The binder covers a mostly β-strand surface of its target, a SnoaL-like domain-containing protein from Cognatishimia, and meets it chiefly with its second and third helices.

Target sequence: MTIEENLRAFMQDYHRAIADKNFAAVAEFLEFPFEITLKGGEVKLRDTADVVEAFSVIAKVHRARGVKKVRRRVHLVHATSLSEAIVSTDEEALDEKGQPIVTWRSSYLLLRQRGIWRIAEANAVNHDEVWEKVGATSLHAASASSLC

Starting binder: SVTPEELEGAARAVFRGASPNDVFDKRELSRRLFRGAPFISDVDAMRALVRRAFQRGEITRAELRQVAIDVAVQYGVSREDAERIVDAAIAAN

A model of the two together, with the target as the first chain:
């Protein structure tokens, strides 16, 4: 398998952990401190407890807007070196009838240390922009409230 | 293909916090390019940007500006629009 094929599989496993709401497992995919870029600024997650809290807030925001499922598909995988990669994903929120509500794209910086790939940074600015246009609360504001 | 709207979003993300005298090493370049990736739907355009930006090892802000403009033009943005949009994104910092 190529590096890029392996990273597609890695991202699929990561997305499955999110879909299962197993946020402790989600934390195992991450490098700490894990930085999330949002429209209003950056948030750093320091450990598993921060991850569980942050992803629970995101899930609550989605549920409040009628989201039943988020479908995710890897859009771009590009290894910039043997130990770094850029990944982007297309994401689609679906309601209880399976109808699309909104779509957005996220990106990730992946690093490899001692043979193990982890996600070091995520960009969720487009998520914030899309959800703000349909009247949702900014993830930055929601995350800052929860983490402070 | 790339639209002017896509370029605007990507350029704002890529050049955020960049100073005129900055020189980006490979790690910082990767950090900046991944921030722009969500805005560009054409994967070939994004691959072209990454490949050209990494050709020289370290790259200055001015060199990255020129690479971004050249790739945008290659993928369908007029040169006038690409220069205006990228320069506006840089100035907004």
């Amino acid at each position: 398998m190529t590096i890029e094929e392996n990273l597609r599989a890695f991202m699929q496993d990561y997305h499955r952990a999110i879909a299962d709401k197993n946020f402790a497992a989600v934390a195992e995919f991450l490098e700490f401190p894990f930085e999330i870029t949002l429209k209003g600024g950056e948030v750093k997650l320091r450990d598993t407890a921060d991850v569980v809290e942050a992803f629970s807030v995101i899930a609550k925001v989605h549920r409040a807007r009628g989201v039943k499922k988020v479908r995710r598909r890897v859009h771009l995988v590009h290894a910039t070196s043997l130990s770094e990669a850029i990944v982007s994903t297309d994401e689609e929120a679906l309601d209880e009838k399976g109808q699309p509500i909104v779509t957005w794209r996220s990106s990730y910086l992946l690093l490899r240390q001692r043979g193990i790939w982890r996600i070091a940074e995520a960009n969720a600015v487009n998520h914030d922009e899309v959800w703000e246009k349909v009247g949702a609360t900014s993830l930055h504001a929601a995350s800052a409230s929860s983490l402070c | 293909s790339v639209t002017p709207e896509e370029l605007e979003g990507a350029a704002r993300a890529v050049f955020r916090g960049a100073s005129p005298n900055d020189v980006f090493d490979k790690r910082e370049l990767s950090r900046r390019l991944f921030r722009g990736a969500p805005f560009i739907s054409d994967v070939d355009a994004m691959r072209a940007l990454v490949r050209r930006a990494f050709q020289r090892g370290e790259i200055t802000r001015a060199e990255l500006r020129q690479v971004a403009i050249d790739v945008a033009v290659q993928y369908g943005v007029s040169r006038e629009d690409a220069e205006r949009i990228v320069d506006a994104a840089i100035a907004a910092n």

All structures and outcomes here are computed by a prediction model, not measured. Mutations are always in the binder, and each trial is compared with the working design, the best so far.

Q: In what direction, if any, would Ser41 to Val with Arg47 to Asn move predicted binding?

A: Sharply downward. Ser41, in a loop, makes a backbone hydrogen bond to the target's His75, and Arg47, in helix 3, rests against the target's Leu76. The variant has no reliable placement, and either mutation could be responsible.

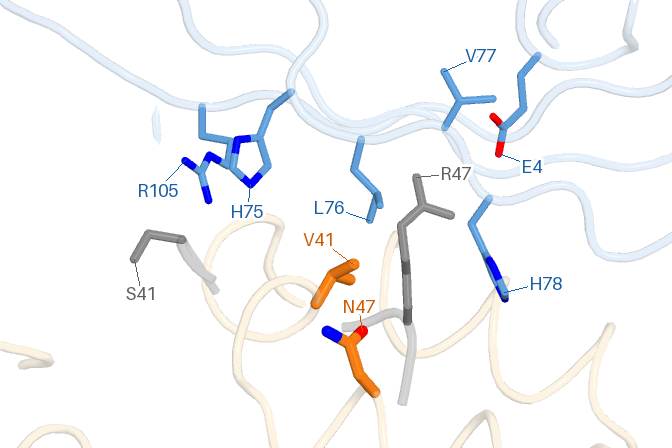
Ser41 to Val and Arg47 to Asn near His75 and Leu76, with old side chains gray, new ones orange and target residues blue. Only one of the repeated predictions is pictured each time, with dashes for its possible hydrogen bonds; the text goes by what most predictions agree on, which may be fewer bonds.

Q: Does Arg27 to Lys with Ser30 to Asp improve predicted recognition?

A: No, it worsens greatly, leaving the complex uncertain. In helix 2, Arg27 forms a salt bridge with the target's Glu84, and Ser30 hydrogen bonds to the target's Thr80 and Glu84. Aspartate may be repelled by that glutamate.

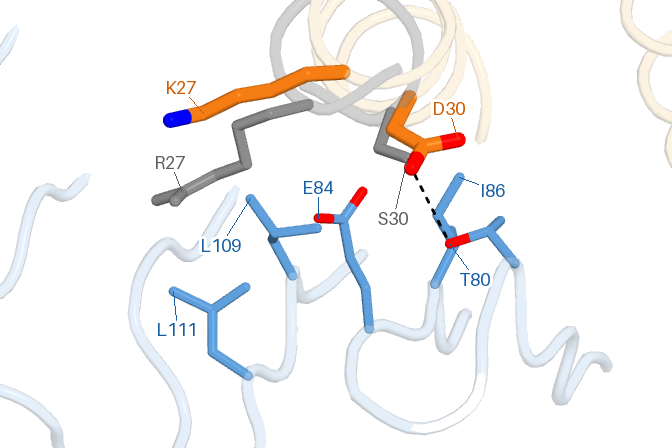
Arg27 to Lys and Ser30 to Asp near target Thr80 and Glu84.

Q: Good or bad for modelled binding: Arg27 to Glu with Phe34 to Val?

A: Bad, with no trustworthy pose. Glutamate reverses the charge facing the target's Glu84. Valine removes a helix 2 ring that lies across the target's Ile86, Ser107 to Leu109 and Glu121 to Asn123. Either could hurt.

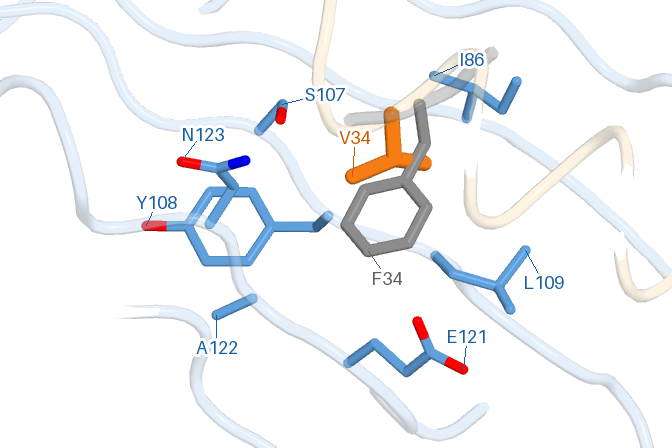
Phe34 to Val near target Ile86, Tyr108 and Leu109.

Q: How does Arg31 to Gln affect the computed favourability of binding?

A: It goes down steeply, and the binder's position becomes unclear. Arg31, in helix 2, forms a salt bridge with the target's Glu121. Glutamine is polar but neutral, so the charge probably matters.

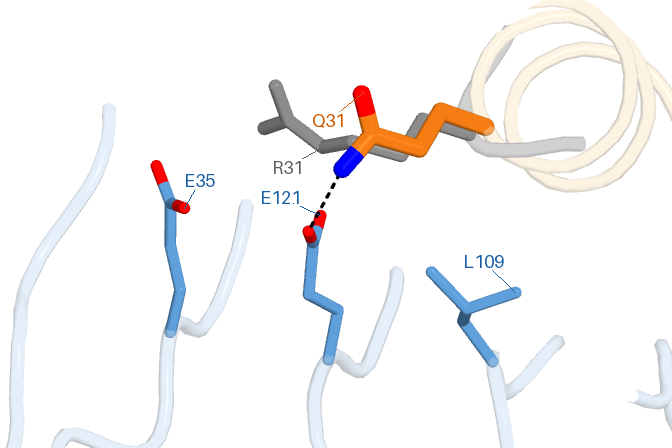
Arg31 to Gln near target Glu35 and Glu121.

Q: Which way, if any, would Phe34 to Ser with Arg35 to Asp move predicted binding?

A: Far downward, without a dependable pose. Serine gives up the ring's broad packing. Arg35 makes a backbone hydrogen bond to the target's Asn123, and aspartate brings negative charge to this part of helix 2. Their effects cannot be separated.

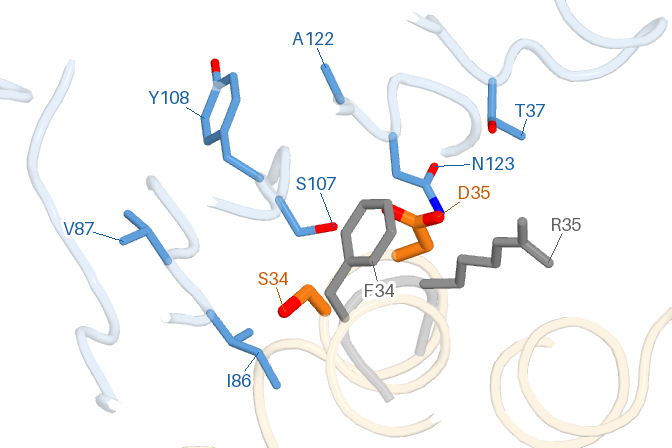
Phe34 to Ser and Arg35 to Asp, overlaid on the earlier pose near target Ser107 and Asn123.

Q: Does Arg35 to Ile improve modelled recognition?

A: No, it worsens, and placement is doubtful. Isoleucine could in principle keep the backbone bond to the target's Asn123, so the loss may reflect the missing charge or a branched side chain less suited to a helix.

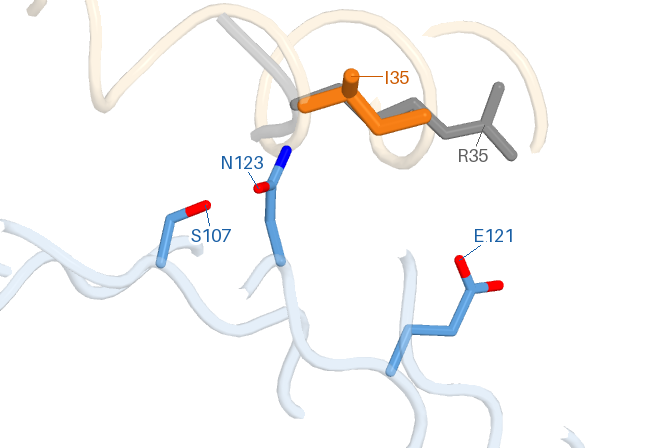
Arg35 to Ile near target Glu121 and Asn123.

Q: Good or bad for predicted binding: Ser30 to Ile with Phe54 to Tyr?

A: Very bad, with no clear arrangement emerging. Isoleucine cannot make serine's side-chain hydrogen bonds, while tyrosine adds a hydroxyl where helix 3 leans on the target's Thr80. Neither is tested alone.

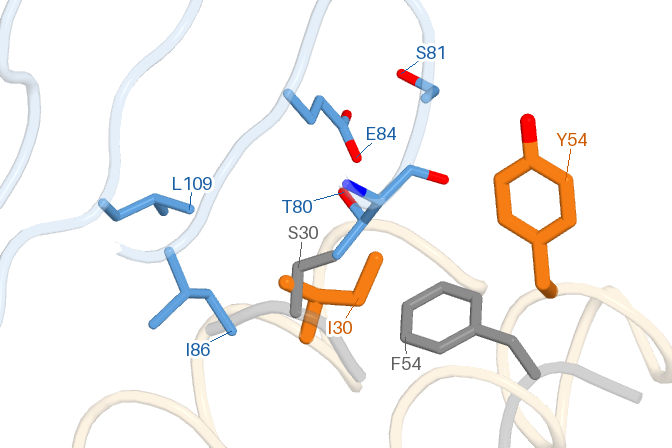
Ser30 to Ile and Phe54 to Tyr near target Thr80 and Glu84.

Q: What does Phe39 to Asn do to the computed favourability of binding?

A: It falls a long way, and the pose becomes unreliable. Phe39, in helix 2, only grazes the target's Arg105, Val125 and Glu129, which hardly explains so large a loss. Perhaps the ring also supports the binder's fold.

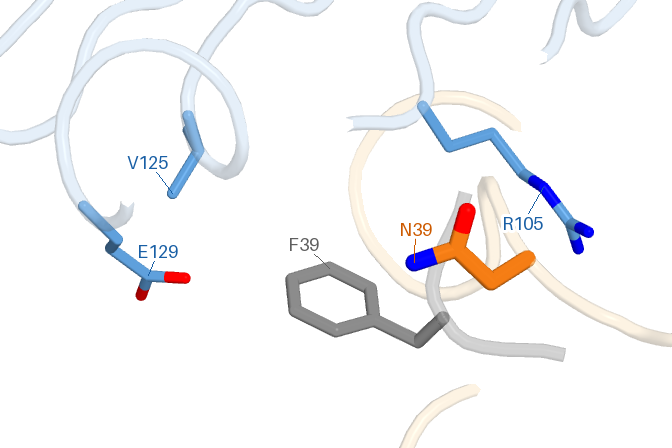
Phe39 to Asn near target Arg105, Val125 and Glu129.

Q: In what direction, if any, would Arg27 to Lys alone move predicted binding?

A: Downward, with an uncertain complex. Lysine keeps the charge but may not reproduce arginine's reach and flat contact with the target's Glu84 and Leu111. The larger drop when Asp30 accompanies it suggests that aspartate does additional harm.

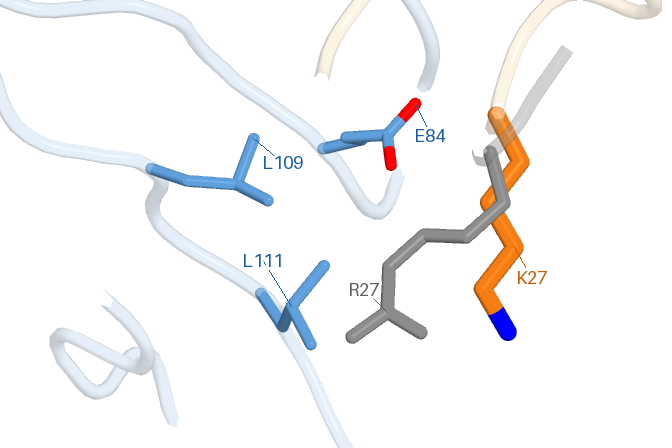
Arg27 to Lys near target Glu84 and Leu111.

Q: Does Arg35 to Asn with Ala37 to Asp improve predicted recognition?

A: No, it worsens greatly, and no convincing pose remains. Position 35 loses its charge. Ala37, in helix 2, brushes the target's Ile86, Ser88, Arg105 and Ser107, where a partly buried aspartate could be costly.

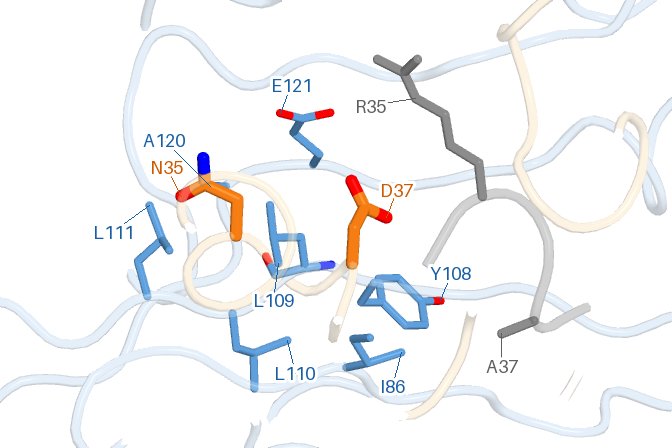
Arg35 to Asn and Ala37 to Asp, overlaid on the earlier pose near target Ile86, Tyr108 and Glu121.

Q: Good or bad for modelled binding: Ser30 to Arg?

A: Bad, and the binder is not reliably placed. A positive charge near the target's Glu84 sounds attractive, but arginine may be too bulky for serine's place, or be repelled by the binder's Arg27.

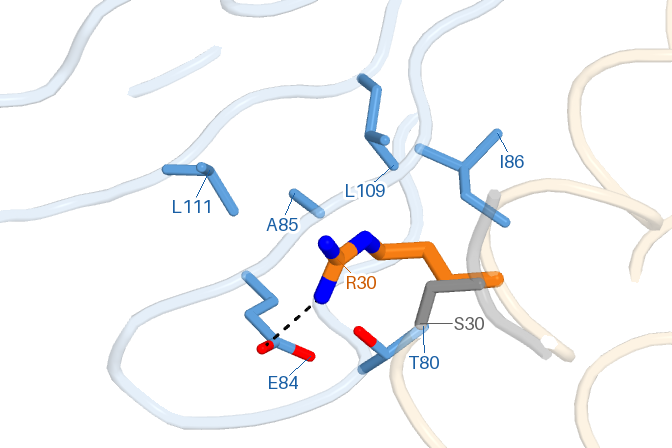
Ser30 to Arg near target Thr80, Glu84 and Ile86.

Q: How is the computed favourability of binding affected by Gly36 to Ala with Val43 to Thr?

A: It goes up greatly, and both mutations enter the working design. Position 36 has no lasting target contact before or after, but alanine may steady helix 2. In helix 3, Thr43 keeps valine's packing on the target's His75 and adds Leu76. The binder's Ser41 also gains a hydrogen bond to the target's Arg105. Credit belongs to the pair.

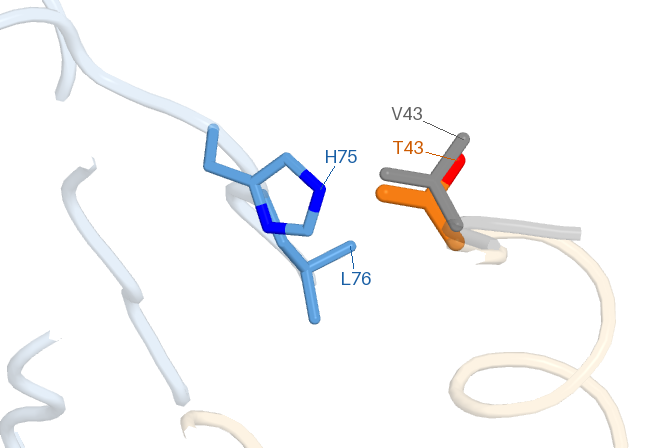
Val43 to Thr near target His75 and Leu76.

Q: Which way, if any, would Ser30 to Gln with Arg35 to Lys move predicted binding?

A: Upward, and both carry forward. In the working design, Ser30 hydrogen bonds only to the target's Glu84; glutamine also reaches Thr80, perhaps offering useful length without charge. Lys35 gives up a salt bridge that Arg35 has by now formed with the target's Glu121, but hydrogen bonds to Thr37 and packs against Asn123, keeping the backbone bond there.

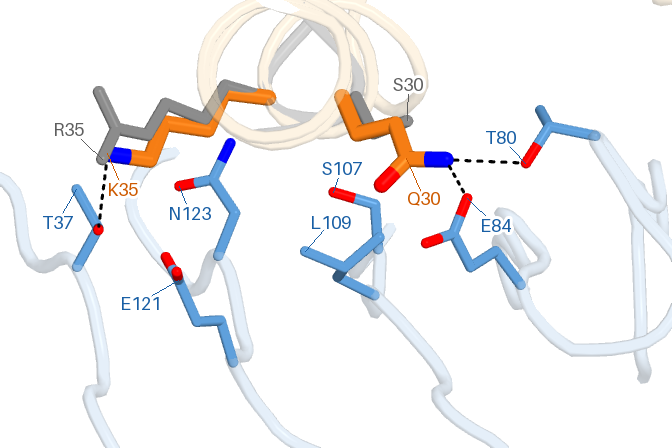
Ser30 to Gln and Arg35 to Lys near target Thr37, Thr80, Glu84 and Asn123.

Q: Does Pro38 to Leu improve modelled recognition?

A: Yes, and leucine joins the working design. This helix 2 position keeps its backbone bond to the target's Arg105 and its packing on Arg105 and Ser106, while trading Ser107 for Asn123. The binder's Ile40 gains a backbone bond to that arginine too. Removing proline's rigid ring may let the segment settle better.

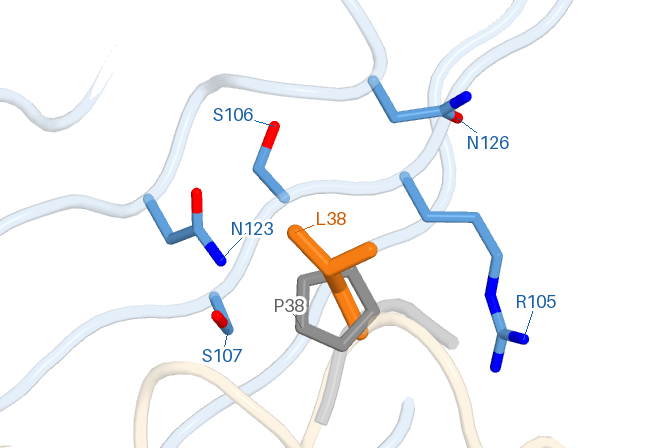
Pro38 to Leu near target Arg105, Ser106 and Asn123.

Q: Good or bad for predicted binding: Lys26 to Ile with Leu33 to Val?

A: Very bad, leaving no credible pose. Isoleucine removes Lys26's salt bridge with the target's Glu84. Leu33 scarcely meets the target's Ile86, but two β-branched residues could also weaken helix 2.

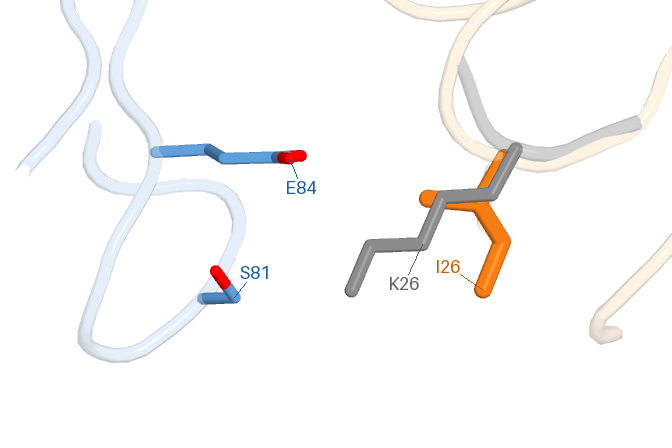
Lys26 to Ile near target Ser81 and Glu84.

Q: What do Leu38 to Ala and Arg47 to Lys together do to the computed favourability of binding?

A: It goes up, and both are kept. Ala38 still touches the target's Ser106, but its backbone bond shifts from Arg105 to Asn126. Lys47 retains packing on the target's Leu76 and His78, while losing arginine's salt bridge to Glu4 and hydrogen bonds to Val77 and His78.

Elsewhere, the binder's Arg16 gains a hydrogen bond to the backbone of the target's own Leu38, Phe39 settles against target Asn126, and Gln30 against target Leu109. Gln30's bond to Glu84 disappears, as do those from Ile40 and Ser41 to Arg105. A closer fit around the smaller alanine may outweigh these losses, though neither mutation is isolated.

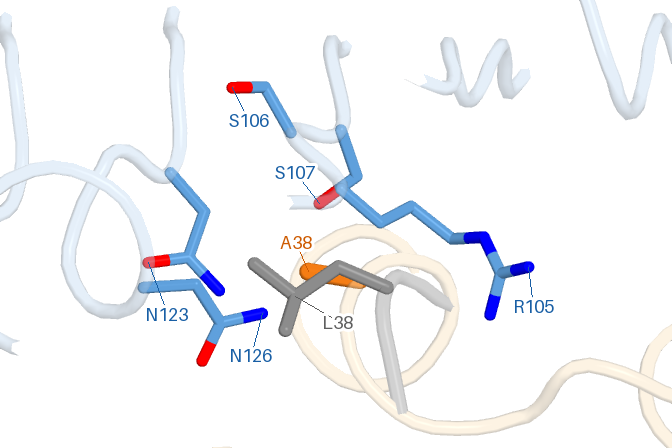
Leu38 to Ala near target Arg105, Ser106 and Asn126.

Q: In what direction, if any, would Arg16 to Lys with Phe39 to Tyr move predicted binding?

A: It stays about level, so the working design stands. Lys16, in a loop, loses arginine's links to the target's Leu38 and Glu42, and Tyr39 only skims the target's Val125 and Asn126. Gln30 regains its bond to target Glu84, which may compensate.

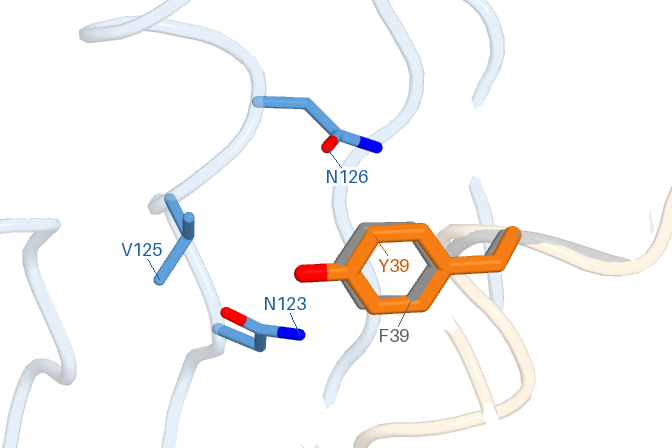
Phe39 to Tyr near target Val125 and Asn126.

Q: Does Ala38 to Ser with Lys47 to Arg improve modelled recognition?

A: No, it is essentially unaffected, and neither is kept. Serine adds hydrogen bonds to the target's Ser107 and Asn123, arginine restores its polar contacts, and Gln30 again bonds to target Glu84. However, Arg16 loses its bond to target Leu38, and Gln30 leaves target Leu109. New hydrogen bonds may merely replace bonds to water.

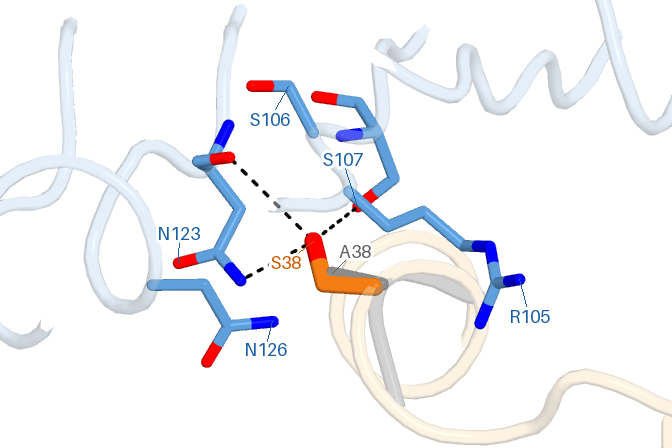
Ala38 to Ser near target Ser107, Asn123 and Asn126.

The best design overall carries Gln30, Lys35, Ala36, Ala38, Thr43 and Lys47. It has a confidently modelled interface and is predicted to bind far better than the start.

Final binder: SVTPEELEGAARAVFRGASPNDVFDKRELQRRLFKAAAFISDTDAMKALVRRAFQRGEITRAELRQVAIDVAVQYGVSREDAERIVDAAIAAN

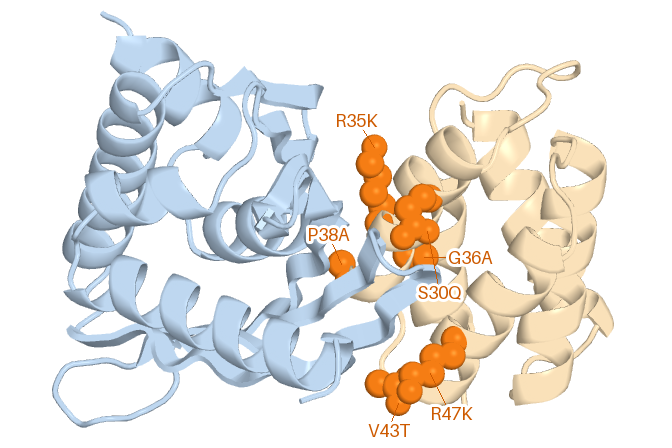
The final complex, with the target pale blue, the binder pale orange and side chains that differ from the start as orange spheres.

On this target, the predictions favor a helix with Phe34 spread across the strands around the target's Ile86 and Leu109, although that ring is never changed alone. Beside it they favor positive Arg31 facing the target's Glu35 and Glu121, neutral polar Gln30 at target Thr80, and a long positive side chain at 35 by target Asn123. Position 38 does well with a small residue, and 39 with an aromatic ring near target Val125 and Asn126. From helix 3, Thr43, Met46, Lys or Arg47, Val50 and Phe54 cover the target's strand from His75 to Thr80.

The predictions also favor keeping Ala36 together with Thr43, and retaining Lys26 and Arg27, although neither of the last two is a steady contact in the final model. They argue against Lys27, Arg30, Gln31, Ile35 and Asn39, each unfavourable alone, and more tentatively against acidic residues along the binding face of helix 2.